# Mutating a minibinder against an Hsp90 activator homologue domain

The target is a Ruaniaceae protein containing an Activator of Hsp90 ATPase homologue 1/2-like C-terminal domain.

Target sequence: MSIDHAVADLDAGTITRTIRIEAPIRTVWTALTSAEHIATWWGHPSEFPDGWRAGSLGHFVWEDHTFPVRIDELEPQSAFALTWGDLDTTALEQSAAATQVRFTLAADGDTTTVTVLETGFDRLDAAARRAAMDENTGGWNTVLDALRDYTAGRATPADLQAVR

Starting binder, 63 residues: MEPPNYKGIFFLKMAIKYQRRRYLRRKDDDDDDDGDDDLAELNALVSLYEEIRERLRERRERR

The predicted pose of the binder on its target:
């Protein structure tokens, strides 16, 4: 398996991390692609009026603030990608610092390898790019650890425990 | 100094959660100086989070 820490490439404007989770791919997929589960393990509610499907527009919510989101890819048990934008912008086109996040999953027996790739930081000038990427690199270390904590040892999606 | 889009707030919330867990786990070891460092780091993360909240509240109140 690859290194378990996030890796940033400032020139390419990319951040990647790969982890292994002791849970089957169906469990990890459900945790990753359910608004209720994401609100539990990642801590941000979301609103998608048209539902969770490729092309859907919505928001991540923090307190009384929103971040615009588009689901870019939703390939069952394989890939989930979204583009997320700036705080309190109405549309992604208004977001100066929108980036894409792509999760890919690979099964290895009863375990799952998850890779996250965040791209698009190269649109920012050098100082803003470095600041945003330093923050998000550290962030993916904690976020994927949280996903692993939430899913490890859960043999089926029904074993996931959304807390509300 | 100014975050470009404030998306880091979602990462900071998670960092606080995990640092609080680390602090609570290690403070149970009474002969370990790591507990004081863990608490200082937790307080720094919480202070940054509250600074961002206050900055956003002030921004919303401006015309």
């Amino acid at each position: 398996m690859s290194i378990d820490h996030a890796v940033a490439d400032l020139d390419a404007g990319t951040i990647t991390r790969t982890i292994r989770i002791e849970a089957p791919i169906r469990t990890v997929w459900t945790a990753l692609t359910s608004a209720e589960h994401i609100a539990t393990w990642w801590g941000h509610p979301s609103e998608f009026p048209d539902g969770w499907r490729a092309g859907s527009l919505g928001h991540f919510v923090w307190e009384d603030h929103t971040f615009p989101v588009r689901i870019d890819e939703l390939e069952p048990q394989s890939a989930f990608a979204l583009t997320w934008g700036d705080l309190d912008t109405t549309a992604l086109e208004q977001s100066a610092a929108a980036t894409q996040v792509r999760f890919t999953l690979a099964a290895d027996g009863d375990t799952t390898t998850v890779t996250v790739l965040e791209t698009g930081f190269d649109r920012l000038d050098a100082a803003a790019r470095r600041a945003a990427m330093d923050e998000n690199t550290g962030g993916w270390n904690t976020v994927l650890d949280a996903l692993r904590d939430y899913t490890a040892g859960r043999a089926t999606p029904a074993d996931l425990q959304a807390v509300r | 100094m100014e975050p470009p889009n404030y998306k880091g707030i979602f990462f900071l919330k998670m960092a606080i959660k995990y640092q609080r867990r680390r602090y609570l786990r290690r403070k149970d070891d009474d002969d370990d100086d790591d507990g004081d460092d863990d608490l200082a780091e937790l307080n720094a993360l919480v202070s940054l989070y509250e600074e961002i909240r206050e900055r956003l509240r002030e921004r919303r109140e401006r015309r």

The site spans target strands bearing F60, W62, F67 and W84, helices bearing W42, N136 and V143, and loops bearing E63, D64 and L87. The binder faces it with two helices.

Every structure here is a computed model, and every binding outcome is a prediction rather than a measurement. Each variant is compared with the working design, the best so far, and its mutations carry forward only if it improves on that design. All mutations are in the binder.

## Y6→V and I9→F

Q: For predicted binding, is Y6→V with I9→F an upgrade or a downgrade?

A: A large downgrade. In helix 1, Y6 rests against target F67 and L87, and I9 against target W62 and F67. The variant has no reliable pose. Valine may leave a gap or phenylalanine may crowd the aromatic patch, but the two effects cannot be separated.

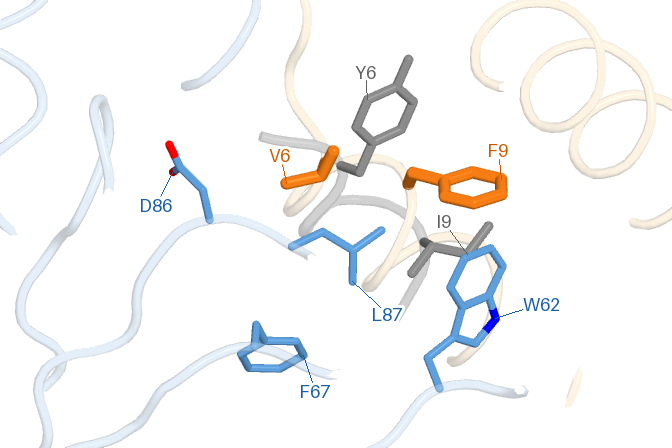
Y6→V and I9→F near target W62, F67 and L87, with old side chains gray, new ones orange and target residues blue. Each close-up shows one of several predicted models, with close polar atoms joined by dashes; the discussion ignores those that don't recur across predictions.

## F11→P and L56→A

Q: If we swap in F11→P and L56→A, does the modelled binder hold on any differently?

A: Yes, it loses much of its hold. F11 nestles among target W84, N136, G139, W140 and V143, while L56 in helix 2 meets target W62, H65 and L87. No convincing pose emerges. Both mutations remove hydrophobic surface, and proline probably distorts helix 1 too.

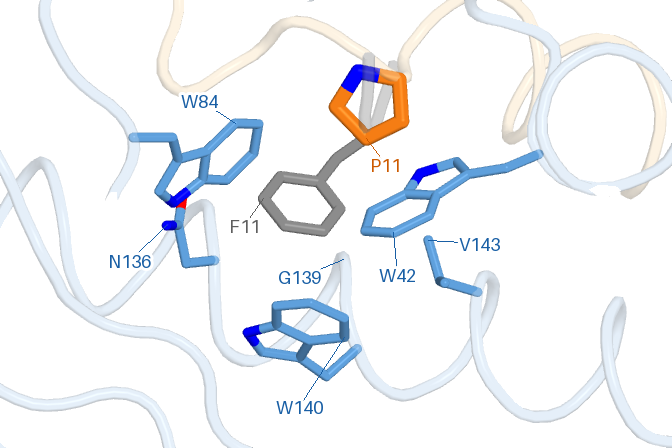
F11→P, laid onto the earlier design's pose, near target W84, W140 and V143.

## A15→V and Y49→K

Q: How does A15→V with Y49→K look for predicted binding?

A: Poor; it deteriorates. A15 only grazes target T142, whereas Y49 in helix 2 both lies against and hydrogen-bonds to target W62. The variant's placement is uncertain. Losing that ring and hydroxyl is a plausible cause, though valine is also less suited to a helix than alanine.

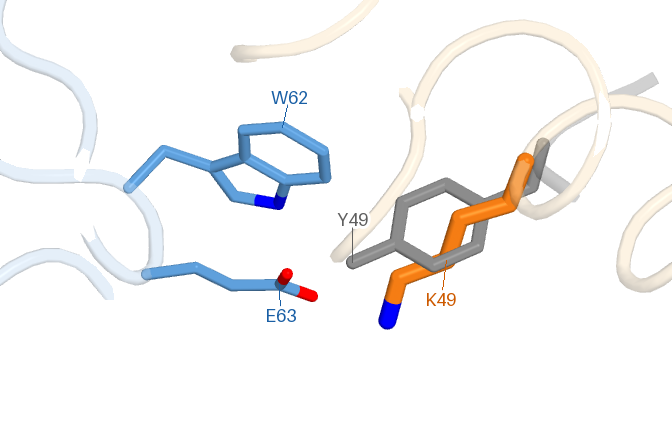
Y49→K beside target W62 and E63.

## N5→L and F10→Y

Q: Is predicted binding increased, decreased or unchanged by N5→L with F10→Y?

A: Decreased. N5, just before helix 1, touches target D86 and A97 and forms a backbone hydrogen bond with L87. F10 is surrounded by target H44, F60, V61, W62, F67 and W84. With no dependable pose, we can only suspect that this largely nonpolar pocket accommodates a hydroxyl poorly.

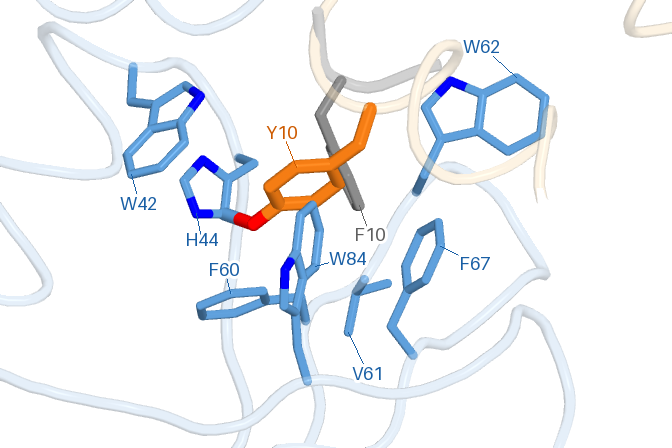
F10→Y among target H44, F60, W62, F67 and W84.

## I9→M and L56→W

Q: Does I9→M with L56→W reduce the binder's predicted affinity?

A: Yes, sharply. The original side chains flank target W62 from different helices, and the variant finds no trustworthy pose. Both replacements are hydrophobic, so shape may be the issue, with tryptophan perhaps too bulky beside target H65 and L87.

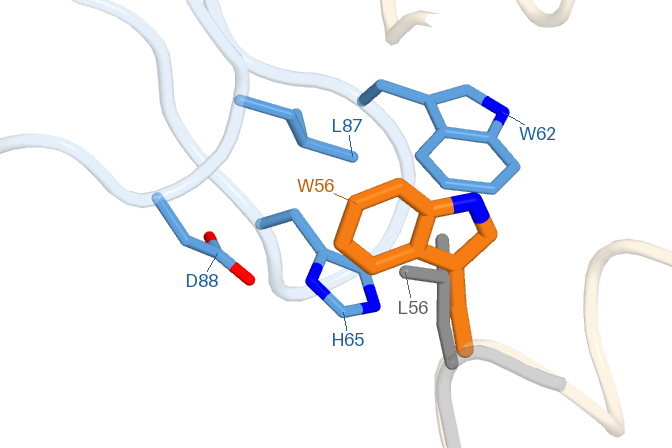
L56→W near target W62, H65 and L87.

## K7→S and G8→M

Q: If we introduce K7→S and G8→M, should we expect the binder to improve?

A: No, expect a decline. K7 stretches along target F67, W84 and G85, hydrogen-bonding to T99 and the backbones of W84 and A97. G8 just brushes target E135. The new pose is unresolved, but serine is probably too short to replace lysine's bonds.

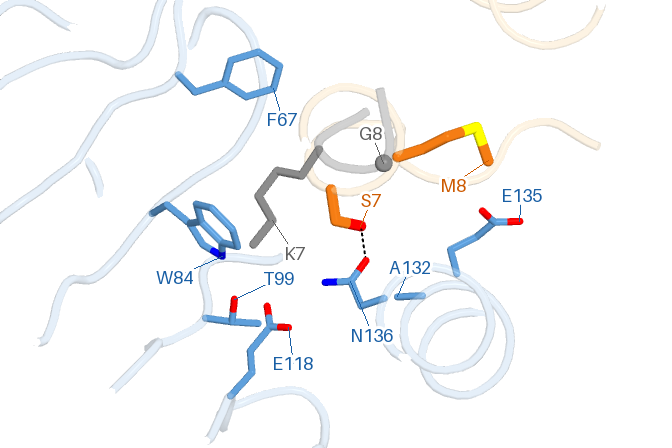
K7→S and G8→M near target W84, T99 and E135.

## Y6→S and L56→A

Q: Is Y6→S with L56→A a predicted upgrade or downgrade?

A: Neither; a sideways move. S6 gives up target F67 but still touches L87 and hydrogen-bonds to its backbone. A56 keeps only target W62, and binder N5 shifts toward target A132 and N136. Since alanine is tolerated here, proline looks the likelier cause of the F11→P, L56→A decline.

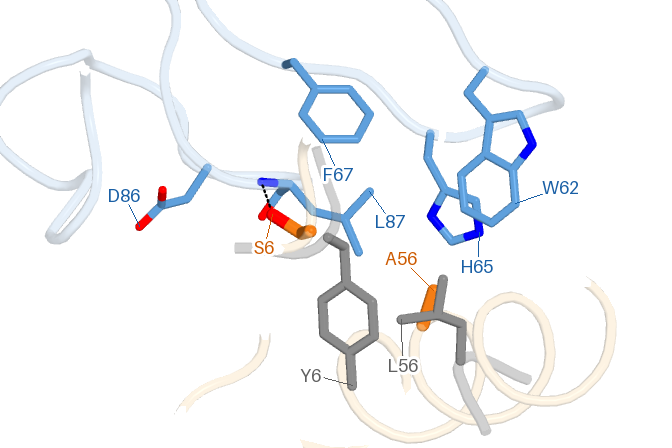
L56→A and Y6→S near target W62, F67 and L87.

## K13→Y and L56→S

Q: With K13→Y and L56→S swapped in, does the predicted hold change?

A: Yes, it weakens. K13 donates a hydrogen bond to the backbone of target G43, which a rigid tyrosine may fail to reproduce. Serine also puts a polar group where L56 met target W62 and L87. Without a credible pose, either could be responsible.

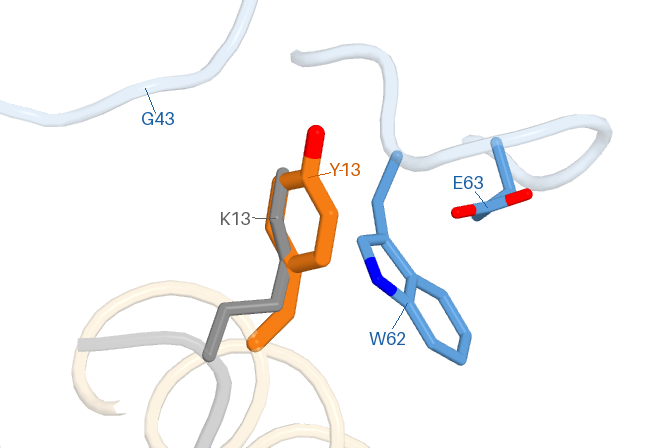
K13→Y near target G43, W62 and E63.

## K7→E and F11→Y

Q: How does K7→E with F11→Y look for modelled binding?

A: Very poor; it deteriorates steeply, leaving no settled pose. Glutamate cannot donate K7's hydrogen bonds to the backbone oxygens of target W84 and A97, and it brings negative charge near target E118. Tyrosine may also overfill the space F11 occupies by target G139 and W140.

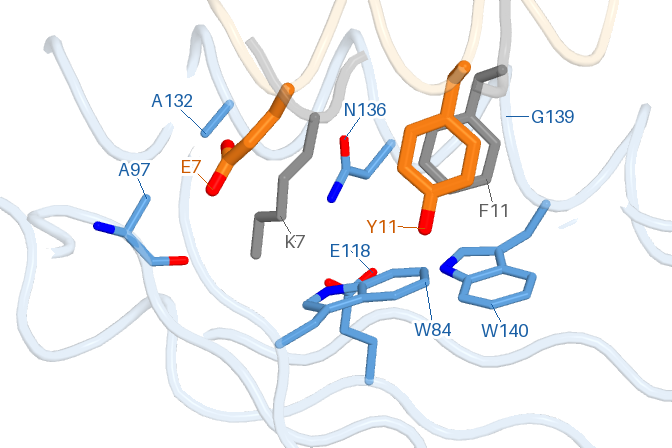
F11→Y and K7→E near target W84, A97, E118 and W140.

## G8→Y and M14→L

Q: Classify the predicted effect of G8→Y with M14→L on binding: increased, decreased or unchanged?

A: Increased. Y8 lies against target E135, which glycine hardly reached. L14 keeps methionine's contacts with target W42, V143 and A146 and adds T142. Binder N5 moves toward target A132 and N136, and the F10 backbone bonds to target W42. Fuller packing or a steadier helix without glycine could explain the gain. Both mutations enter the working design.

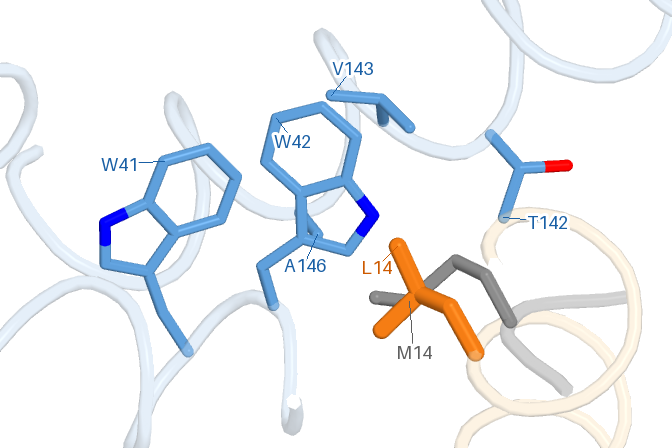
M14→L among target W42, T142, V143 and A146.

## F10→L

Q: Does F10→L lower predicted affinity?

A: No, it raises it. L10 retains target H44, F60, F67 and W84 and the backbone bond to W42, while letting go of V61 and W62. Binder P4 now reaches target A128, A131 and A132. This lone mutation earns the credit, perhaps because a smaller hydrophobic side chain lets the helix seat more comfortably. L10 is kept.

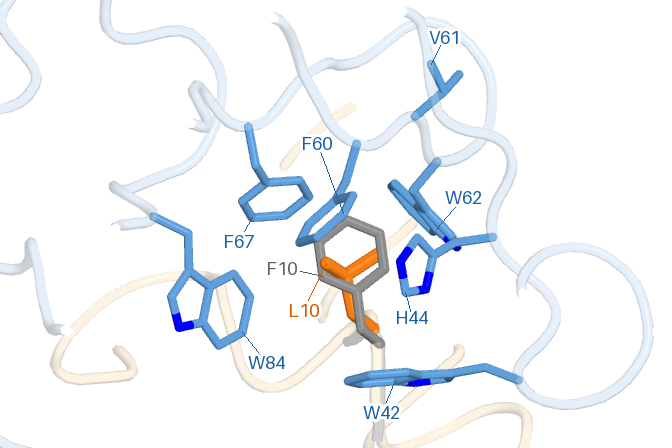
F10→L among target H44, F60, F67 and W84.

## L10→Y and L56→F

Q: Should we expect improvement from L10→Y with L56→F?

A: No, expect a steep decline. Y10 keeps leucine's partners and adds packing against target W42 and a backbone bond to H44. F56 loses target W62, and binder P4 leaves the target helix. Added contacts need not mean a better fit: both variants with Y10 decline, although neither isolates it.

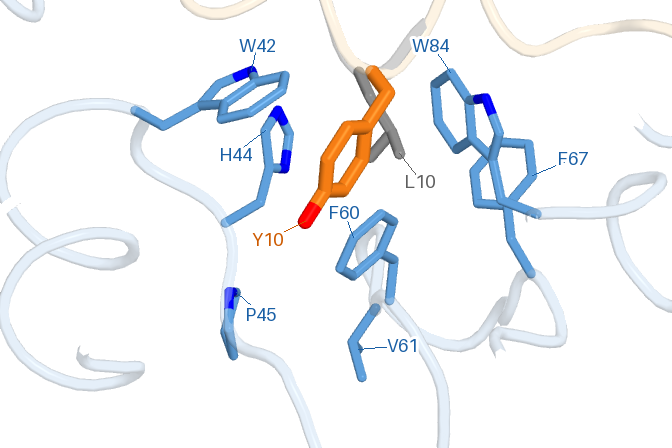
L10→Y among target W42, H44, F60, F67 and W84.

## N5→Y and F11→N

Q: In the model, is N5→Y with F11→N an upgrade or a downgrade?

A: A downgrade. Y5 trades target D86 and A97 for A131, A132 and E135. N11 hydrogen-bonds to target W42 and N136 but loses phenylalanine's packing against W84 and W140. The polar bonds seem a poor exchange for a buried ring, though Y5 may contribute.

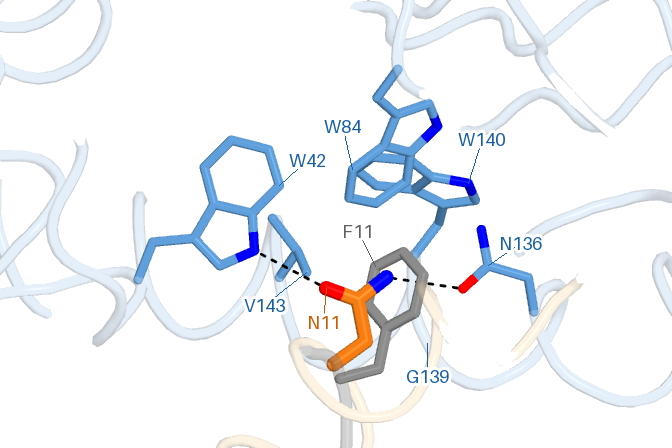
F11→N near target W42, W84, N136 and W140.

## Y6→T and R57→K

Q: If we swap in Y6→T and R57→K, is the binder predicted to hold on differently?

A: Yes, it holds on better. T6 stays against target L87 and hydrogen-bonds to its backbone, replacing a bond to D86. In helix 2, R57 had no lasting contact, whereas K57 forms salt bridges with target E63 and D64 and bonds to H65. Binder N5 also bonds to target E135. Engaging the acidic loop plausibly helps, though the credit cannot be divided. Both mutations carry forward.

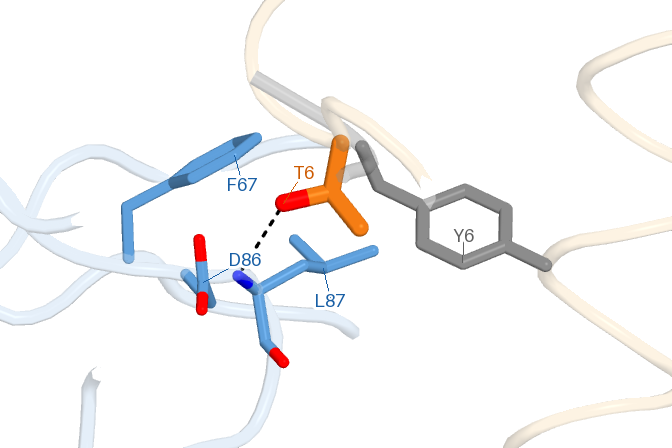
Y6→T beside target F67, D86 and L87.

## E2→Q and Y8→F

Q: What is the binding forecast for E2→Q with Y8→F?

A: Unremarkable, with binding about unchanged. Q2, near the binder's N-terminus, removes a like-charge approach to target D125 and touches A128. F8 meets target E135 just as tyrosine does. Neither that repulsion nor the hydroxyl appears to matter much.

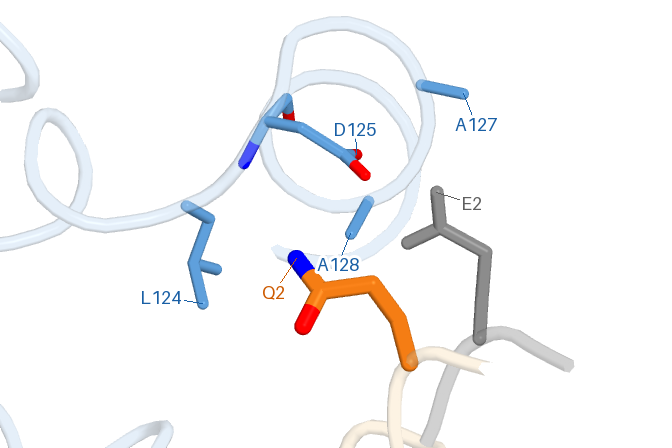
E2→Q near target D125 and A128.

## K17→M and R21→E

Q: Do K17→M and R21→E leave predicted binding increased, decreased or unchanged?

A: Essentially unchanged. M17 loses lysine's hydrogen bond to the backbone of target T40. R21 by now only skims target D149, and E21 has no persistent partner. This stretch of helix 1 seems peripheral enough to tolerate even a charge reversal.

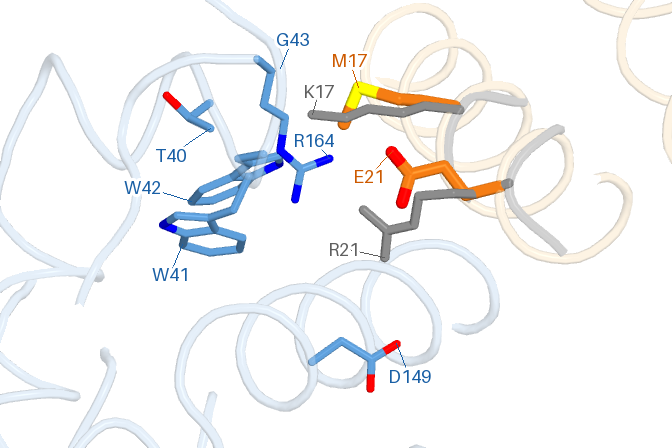
K17→M and R21→E near target T40, G43 and D149.

## F11→G and R21→L

Q: Does F11→G with R21→L reduce computed affinity?

A: Yes, greatly. G11 vacates the pocket formed by target W84, N136, G139, W140 and V143, and binder K57 loses its salt bridge to target E63. L21 makes no stable contact. Position 21 has already tolerated glutamate, so the missing ring and glycine's flexibility are the likelier causes.

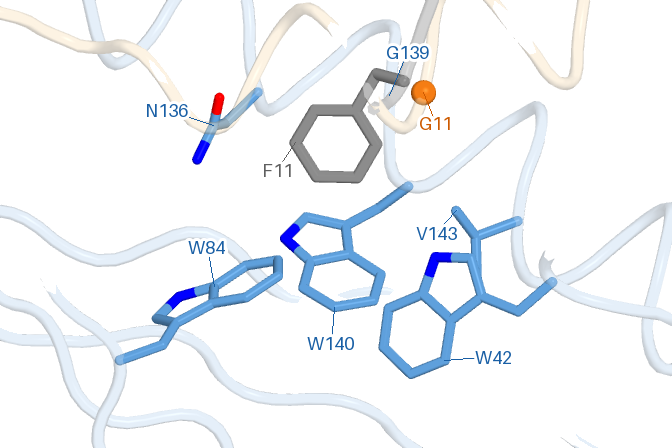
F11→G near target W84, G139, W140 and V143.

## Y18→V and R59→H

Q: If we introduce Y18→V and R59→H, should we expect better binding?

A: Yes, improvement is expected. V18 gives up packing against target D149 and only grazes T142 and A146. H59 drops arginine's hydrogen bond to the backbone of target L87, but binder R60 takes it over, and K57 settles against target W62. That rearrangement may help, although the contacts do not clearly explain the gain. Both mutations join the working design.

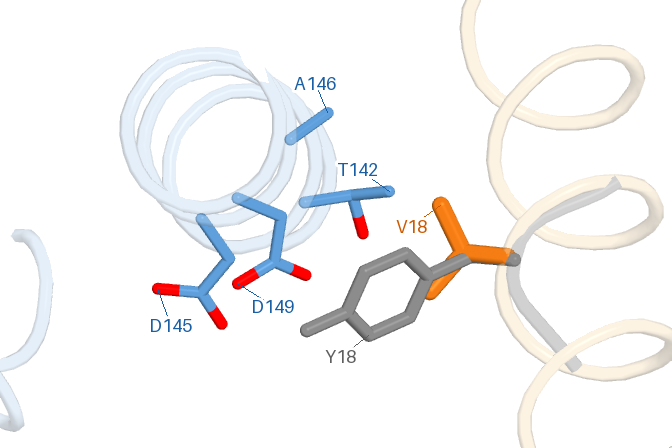
Y18→V near target T142, A146 and D149.

## K17→M and R60→L

Q: For predicted binding, is K17→M with R60→L an upgrade or a downgrade?

A: Neither; another sideways move. M17 exchanges the bond to target T40 for contact with G43. L60 still touches target H65 and D88 but loses the D88 salt bridge and the L87 backbone bond. Binder R63 picks up the latter, which may cushion the loss.

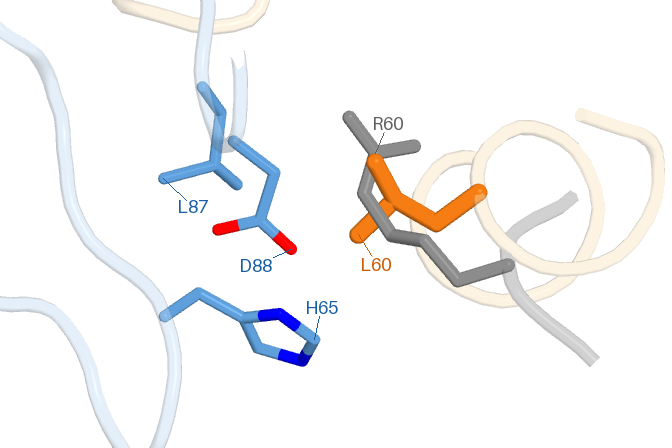
R60→L beside target H65, L87 and D88.

## What this target wants from a binder

The best design carries Y6→T, G8→Y, F10→L, M14→L, Y18→V, R57→K and R59→H. It is predicted to bind far better than the start, with a confidently modelled interface.

Final sequence: MEPPNTKYILFLKLAIKVQRRRYLRRKDDDDDDDGDDDLAELNALVSLYEEIRERLKEHRERR

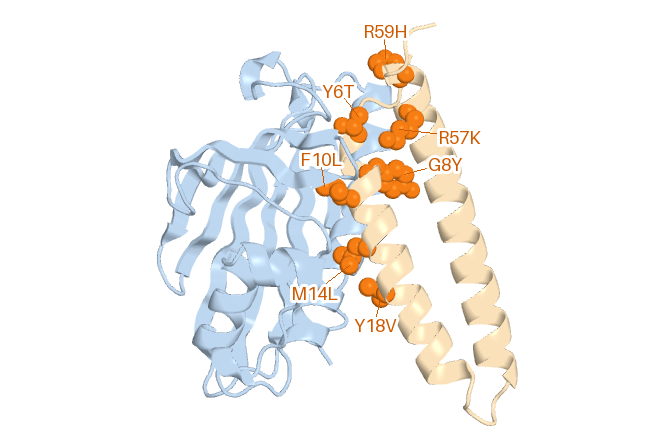
The final complex, with the target pale blue, the binder pale orange and side chains that differ from the start as orange spheres.

The predictions favor a hydrophobic face on binder helix 1: I9 against target W62 and F67, leucine rather than phenylalanine at 10, F11 between target W84 and V143, and L14 by target W42. Around it, they favor a small hydroxyl-bearing residue at 6, a ring at 8, and lysines at 7 and 13 that reach the target's backbone.

On helix 2, the favored design holds target W62 with Y49 and L56, and meets the acidic E63 and D64 with R53 and K57. Binder positions 2, 17, 21 and 60 appear more forgiving.

The predictions discourage replacing F11 or K7, placing tyrosine at 10, and putting aromatic bulk at 9 or 56. Those warnings all come from paired mutations, so they are inferences, and only the preference for leucine at 10 rests on a single change.